Client: The target is a DUF7674 family protein from Burkholderiales, possibly just one domain of it: MMEEVHTIFLNNLTRIQAIHQAKVAAVQYWGDDIPLTVLFAELGRAIVSEFEKFSHEERAYVFDVVEQGMNSSDAVLSTAVATGLLEAISAKISKDPNLDRKLDSQLGTVSKKYLNDWSNWHTSK

The starting minibinder is: MKEERLNRILKRQFRGLLFLVTEEDKAKNPTVDELYEAAVEYMGLQKYKELARKVIEEVLEEVR

Modelled complex:
Amino acid sequence: MMEEVHTIFLNNLTRIQAIHQAKVAAVQYWGDDIPLTVLFAELGRAIVSEFEKFSHEERAYVFDVVEQGMNSSDAVLSTAVATGLLEAISAKISKDPNLDRKLDSQLGTVSKKYLNDWSNWHTSK
Amino acid sequence: MKEERLNRILKRQFRGLLFLVTEEDKAKNPTVDELYEAAVEYMGLQKYKELARKVIEEVLEEVR
Repeated sequence: MMEEVHTIFLNNLTRIQAIHQAKVAAVQYWGDDIPLTVLFAELGRAIVSEFEKFSHEERAYVFDVVEQGMNSSDAVLSTAVATGLLEAISAKISKDPNLDRKLDSQLGTVSKKYLNDWSNWHTSK
Repeated sequence: MKEERLNRILKRQFRGLLFLVTEEDKAKNPTVDELYEAAVEYMGLQKYKELARKVIEEVLEEVR
């Protein structure tokens, strides 16, 4: 049985227990019909909130999964990762320079480029 | 309230969608209808049509 690409992405990301619990909480708060993009925003916020508690290996895994989502040929998934997950991360770390530096070192190449390009576009408008 | 939080989340995401449409797809000054169609296709907002359109209008007004 083939699963949709976003379901595979979510299963991979939620292998980390803290992220799985964030998904459960988001579904409890918003309902089972939570839009994908809203769920991804909640998970992005959770990644930031739990970042300091992640092991070195968990940090590498989480951000590798995120980078795989950005590299997906499925535009629905890559858009949800960019606009939902990454932008939520960026918004939350902008309030904490120490976390900003630590998370920036973990971002993959495509993820970092997106946030840089988006930030430059946002400030040029 | 859930609606206010949802509005805040969607505004951020629609700014990102606007960025992608204007810079990746080279659309200049996309309309509400154009952003709405992209949102339906890429953001899974089929059940939130009225809210999505309202928030898109707010985002376009704020960016202009």

Consultant: Every structure and outcome here is computed by a model, and none is measured in a lab.

Client: The first trial swaps the binder's Leu6 to Thr. What does that do?

Consultant: Leu6, in the first helix, rests against the target's Trp30. The swap is predicted to diminish binding, and the model finds no reliable placement for the binder. Threonine is shorter and more polar, so it probably covers the indole ring poorly.

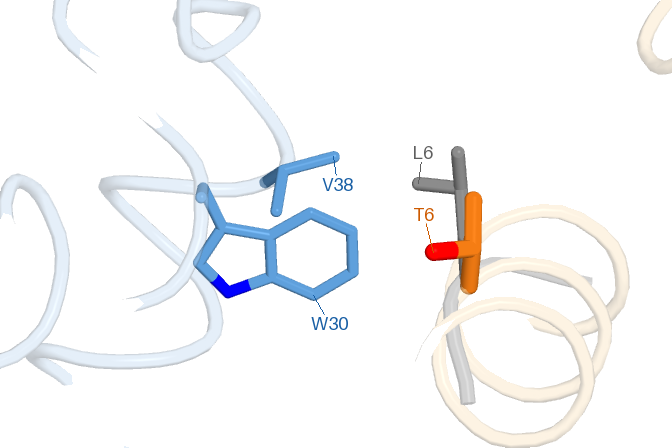
Leu6 to Thr near the target's Trp30 and Val38, with the old side chain gray, the new one orange and target residues blue. These views use one predicted model apiece and draw its polar contacts as dashes; the discussion ignores those that don't recur across predictions.

Client: What about Arg12 to Gly, Gln13 to Ser, Gly16 to Pro and Thr22 to Glu together?

Consultant: Arg12 lies against the target's Glu87, Ala88 and Ala91, while Gln13 hydrogen-bonds to Thr37. Gly16 and Thr22 only graze the target. This variant is far less likely to bind, by the model, and its position is uncertain. Proline may disrupt the first helix, but no swap is tested alone here.

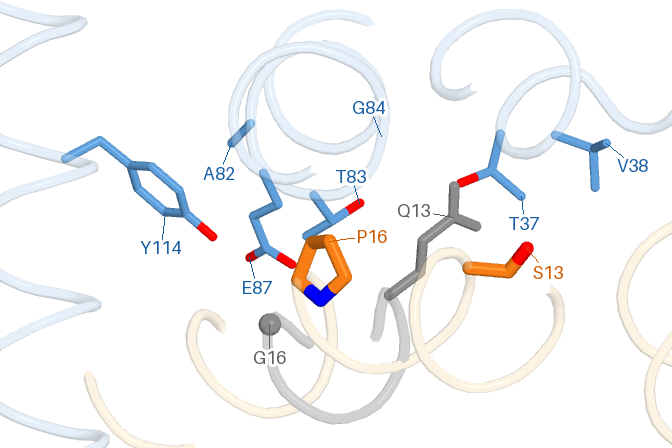
Gln13 to Ser and Gly16 to Pro, laid onto the earlier pose, near the target's Thr37, Thr83 and Glu87.

Client: And Tyr48 to Phe?

Consultant: Tyr48, in a binder loop, leans on the target's Pro35. The modelled interface deteriorates sharply, leaving no dependable pose. Only a hydroxyl is removed, which suggests it matters, though the Pro35 contact doesn't explain why.

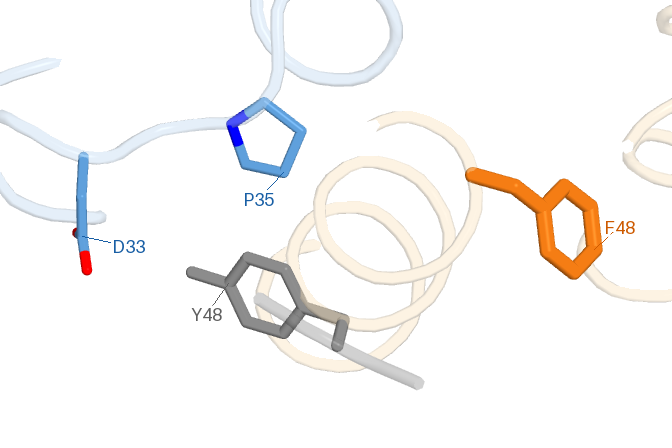
Tyr48 to Phe, laid onto the earlier pose, beside the target's Asp33 and Pro35.

Client: Suppose Gly16 to Tyr comes with Tyr48 to Leu?

Consultant: Gly16 skims the target's Thr83, Glu87, Tyr114 and Trp118, and Tyr48 covers Pro35. The pair is predicted to be very harmful, with no convincing docking. A large ring may not fit at 16, but losing Tyr48 could be enough by itself.

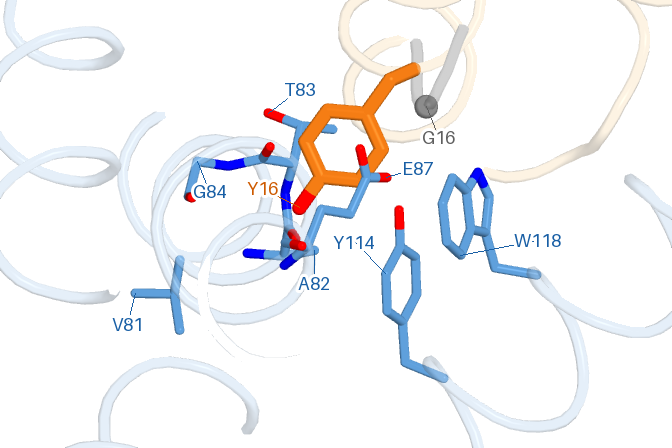
Gly16 to Tyr, laid onto the earlier pose, among the target's Thr83, Glu87, Tyr114 and Trp118.

Client: How does Tyr48 to Ala fare alone?

Consultant: It replaces the same ring over the target's Pro35, and is predicted to diminish binding greatly. The model cannot settle on a pose, plausibly because a methyl supplies neither tyrosine's surface nor its polar tip.

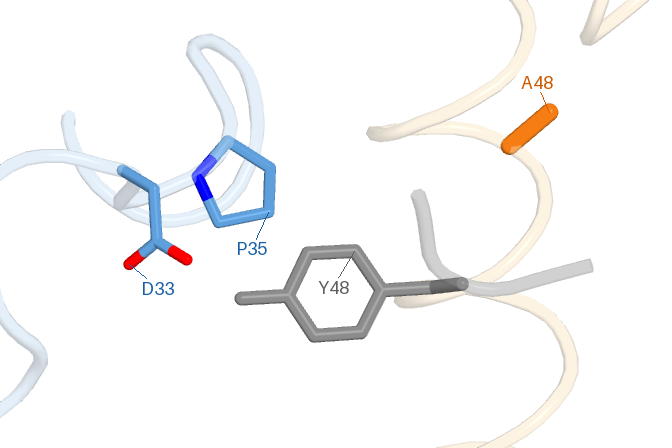
Tyr48 to Ala, laid onto the earlier pose, by the target's Asp33 and Pro35.

Client: Next, Arg15 to Ile with Glu23 to Gln?

Consultant: Arg15 touches the target's His122, and Glu23 hydrogen-bonds to Trp121. The pair is predicted to be harmless but no help, so the starting design remains the current lead. Ile15 meets Trp118 as well as His122, while Gln23 has no lasting contact. The gain and loss may cancel.

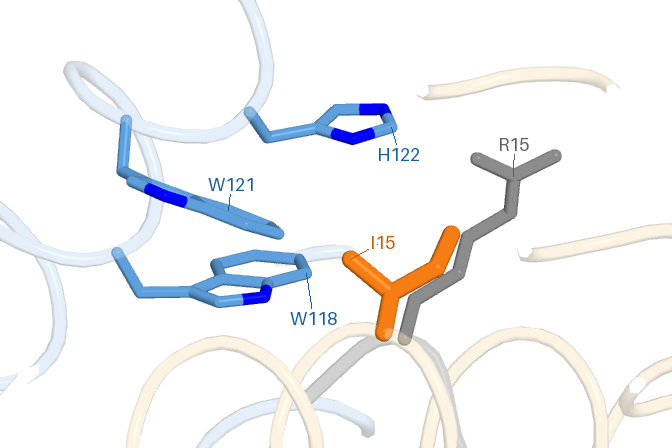
Arg15 to Ile beside the target's Trp118, Trp121 and His122.

Client: What of Leu6 to Met, Arg12 to Gly, Glu41 to Tyr and Val63 to Phe?

Consultant: Leu6 sits on the target's Trp30, and Arg12 on Glu87, Ala88 and Ala91. Glu41, in the second helix, brushes Val76, and Val63, in the third, brushes Lys125. The modelled interface improves, and all four swaps enter the current lead. Met6 spans Trp30 and Val38, Tyr41 packs against Val76, and Phe63 reaches Trp121, His122 and Lys125, while Gly12 hardly contacts anything. Added hydrophobic coverage is a likely reason, though no single swap can take the credit.

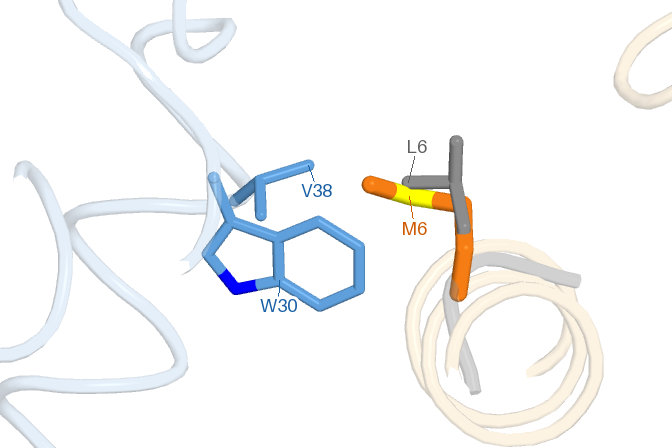
Leu6 to Met near the target's Trp30 and Val38.

Client: Now Gln13 to Leu, Leu17 to Arg, Leu20 to Asp and Tyr42 to Phe?

Consultant: Gln13 bonds to the target's Thr37, and Leu17 lightly touches Thr79 and Thr83. Leu20 meets Tyr114, and Tyr42 covers Ala75, Val76 and Thr79. By the model, the variant is much less likely to bind than the current lead, and has no trustworthy placement. Losing hydrogen bonds at 13 and burying new charges could both contribute.

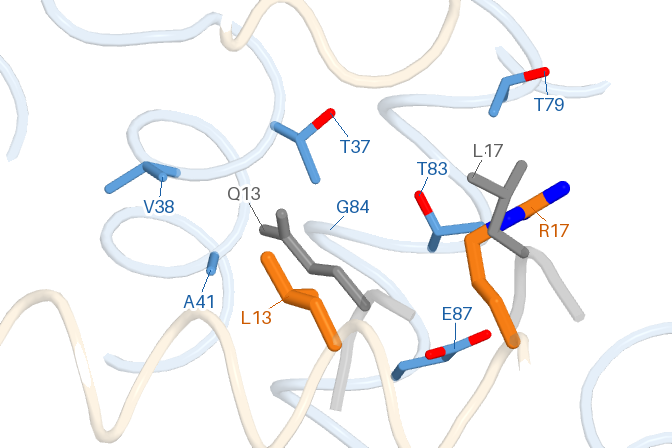
Gln13 to Leu and Leu17 to Arg near the target's Thr37, Thr79 and Thr83.

Client: And Lys2 to Asp with Lys47 to His?

Consultant: Lys2 lies along the target's Tyr29 and Trp30, hydrogen-bonding to the Tyr29 backbone. Lys47, in the loop, forms a salt bridge with Asp33. The pair is predicted to be harmful. Asp2 scarcely reaches the rings and His47 has no steady partner, so lysine's length and charge probably suit these sites.

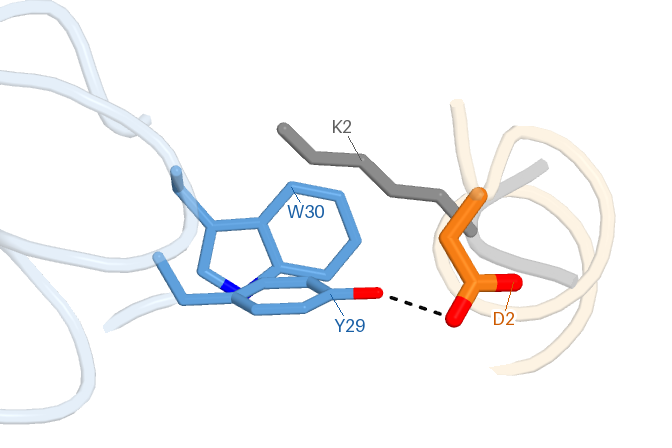
Lys2 to Asp beside the target's Tyr29 and Trp30.

Client: What happens with Arg15 to Lys and Tyr42 to Leu?

Consultant: Arg15 now just skirts the target's Trp118, Trp121 and His122, while Tyr42 spans Ala75, Val76 and Thr79. The modelled interface deteriorates. Lys15 meets Trp118, but Leu42 keeps only Val76, and the binder's Glu23 loses its bond to Trp121. Reduced coverage at 42 may be the cost.

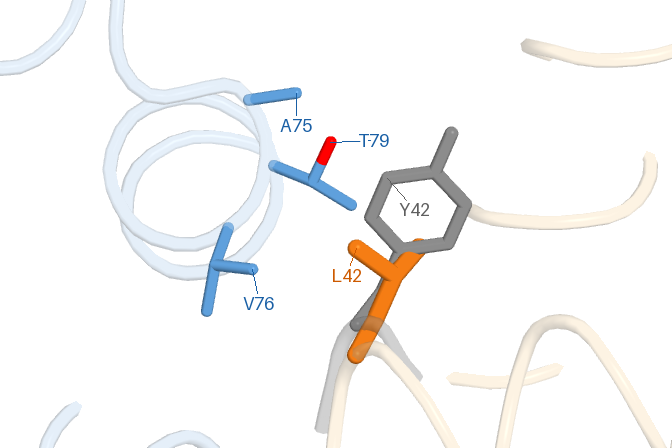
Tyr42 to Leu against the target's Ala75, Val76 and Thr79.

Client: How about Gly16 to Ala and Glu23 to Val?

Consultant: Gly16 makes only glancing contact around the target's Thr83 and Glu87, and Glu23 hydrogen-bonds to Trp121. The pair is predicted to boost binding and joins the current lead. Ala16 nestles against Thr83 and Glu87, while Val23 only grazes Trp121. A methyl may fill a small gap and steady the helix, although alanine's share isn't isolated.

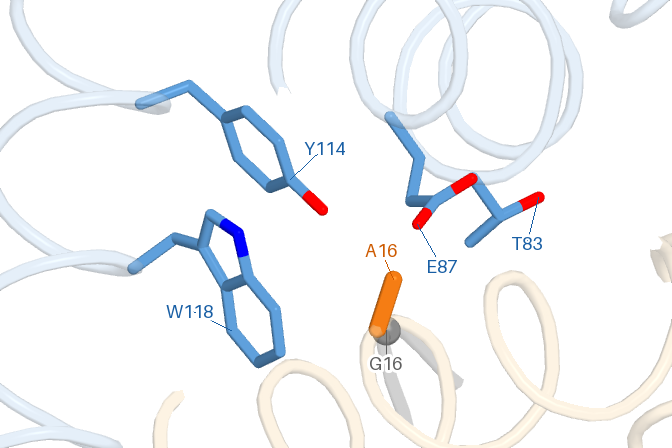
Gly16 to Ala among the target's Thr83, Glu87, Tyr114 and Trp118.

Client: What does Tyr48 to Lys do?

Consultant: Tyr48 still rests on the target's Pro35. The swap is predicted to diminish binding. Lys48 hardly reaches Pro35, and the binder's Lys47 loses its salt bridge to Asp33, although its Leu45 picks up Thr37. Tyrosine may help position this whole loop.

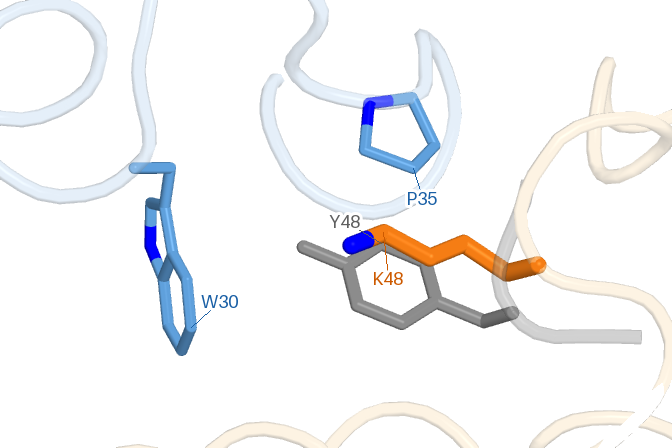
Tyr48 to Lys near the target's Trp30 and Pro35.

Client: Take Leu18 to Ile, Phe19 to Trp, Leu20 to Met and Phe63 to Tyr. What follows?

Consultant: Leu18 and Phe63 both touch the target's Trp121, Leu20 touches Tyr114, and Phe19 sits among Tyr114, Asp117, Trp118 and Trp121. The set is predicted to be very harmful. Ile18 retreats from Trp121, Tyr63 loses His122, and the binder's Ala16 loses Glu87. Trp19 keeps the same partners and Met20 adds Thr79. These shifts don't fully explain so large a drop, though this aromatic patch may demand precise shapes.

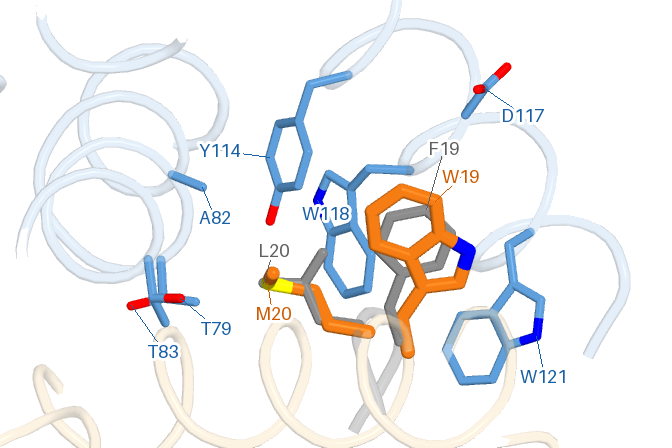
Phe19 to Trp and Leu20 to Met by the target's Tyr114, Trp118 and Trp121.

Client: And Gln13 to His with Leu20 to Ala?

Consultant: Gln13 hydrogen-bonds to both the backbone and side chain of the target's Thr37, and Leu20 lies on Tyr114. The modelled interface deteriorates badly. His13 keeps a bond to Thr37 and touches Val38, but Ala20 has no stable contact, and the binder's Tyr48 leaves Pro35. A cavity at 20 or a rigid ring at 13 could be responsible.

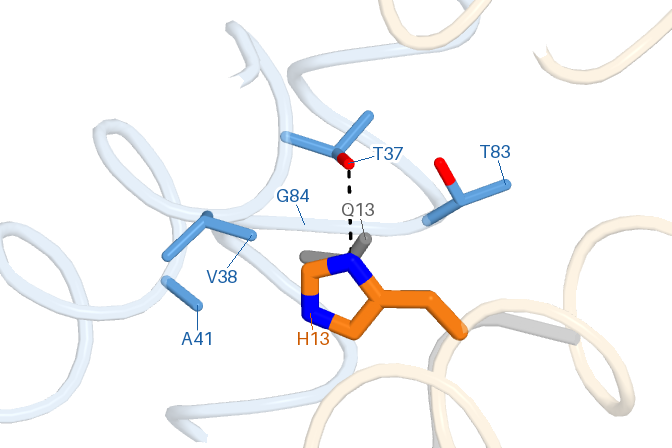
Gln13 to His near the target's Thr37, Val38 and Gly84.

Client: What about Gln13 to Ser alone?

Consultant: Besides bonding to the target's Thr37, Gln13 presses against Gly84. The variant is more likely to bind, by the model, and becomes the current lead. Ser13 hydrogen-bonds to Thr37 and the Thr83 backbone. The binder's Leu20 gains Thr83, its Met6 gains Pro35, and its Met43 forms a backbone bond with Leu36. A small polar side chain seems to let the surfaces settle closer, so this swap probably wasn't the problem in the second trial.

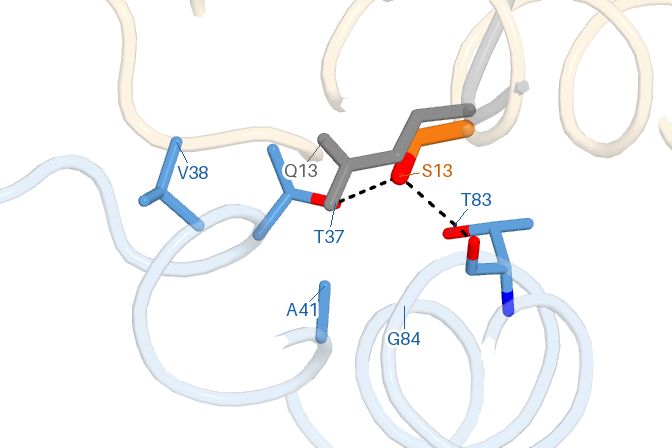
Gln13 to Ser near the target's Thr37, Thr83 and Gly84.

Client: Then Arg15 to Lys, Leu20 to Phe, Val23 to Ala and Leu45 to Met?

Consultant: In that order, the old residues touch the target's Trp118, Thr83 with Tyr114, Trp121, and Pro35. Together the swaps are predicted to diminish binding severely. Lys15 and Met45 keep their partners, but Phe20 trades both of its own for Thr79, and Ala23 loses Trp121. Poorer coverage of the aromatic patch is a plausible cause.

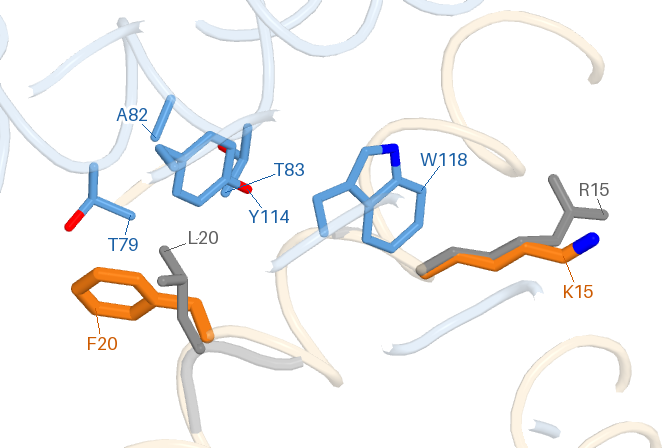
Leu20 to Phe and Arg15 to Lys near the target's Thr79, Tyr114 and Trp118.

Client: And Ser13 to Tyr with Leu18 to Glu?

Consultant: Ser13 links the target's Thr37 and Thr83, and Leu18 rests on Trp121. The model makes this variant far less likely to bind. Tyr13 touches both threonines without hydrogen bonds, Glu18 puts a charge against Trp121, and the binder's Tyr41 and Tyr42 lose Val76 and Ala75, respectively. Bulk at 13 may wedge the surfaces apart, though Glu18 could share the blame.

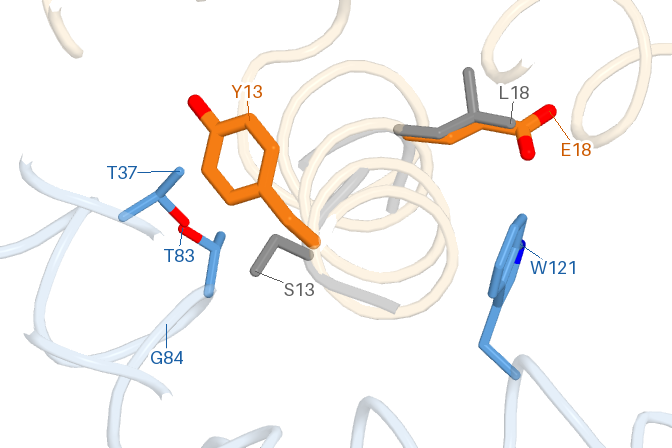
Ser13 to Tyr and Leu18 to Glu near the target's Thr37, Thr83 and Trp121.

Client: Which design comes out best overall?

Consultant: The current lead, which carries Met6, Gly12, Ser13, Ala16, Val23, Tyr41 and Phe63. Its modelled interface is confident, and it is predicted to bind far better than the start: MKEERMNRILKGSFRALLFLVTVEDKAKNPTVDELYEAAVYYMGLQKYKELARKVIEEVLEEFR

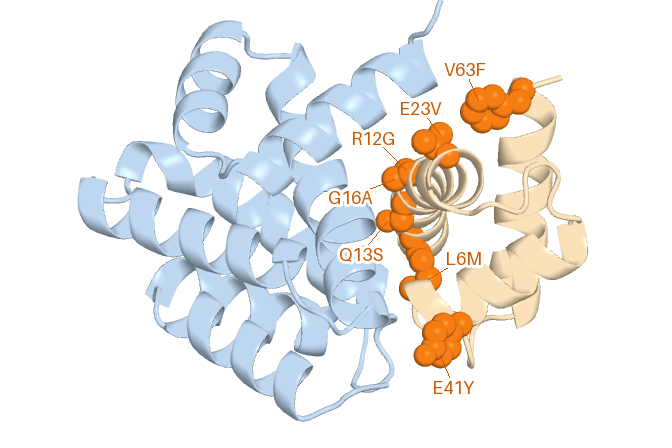
The final complex, with the target pale blue, the binder pale orange and side chains that differ from the start as orange spheres.

Client: So what does this target want from a binder?

Consultant: The predictions favor small residues at the center: Ser13 bonding to the target's Thr37 and Thr83, and Ala16 tucked against Thr83 and Glu87. They favor hydrophobic coverage around that, with the binder's Leu18, Phe19, Leu20 and Phe63 on the patch formed by Tyr114, Trp118 and Trp121. Likewise, Met6 and the long Lys2 suit the target's Trp30, and Tyr41 and Tyr42 suit its Val76. In the binder's loop, they favor Lys47 by the target's Asp33, and Tyr48, which in the final model covers Pro35 and hydrogen-bonds to Asp33.

The clearest things to avoid are replacing Tyr48 and putting a short polar residue at 6. Bulk at 13 or 16, proline in the first helix, acids at 2, 18 or 20, and replacing Leu20 or Tyr42 also look unfavorable, though that evidence comes only from combined swaps.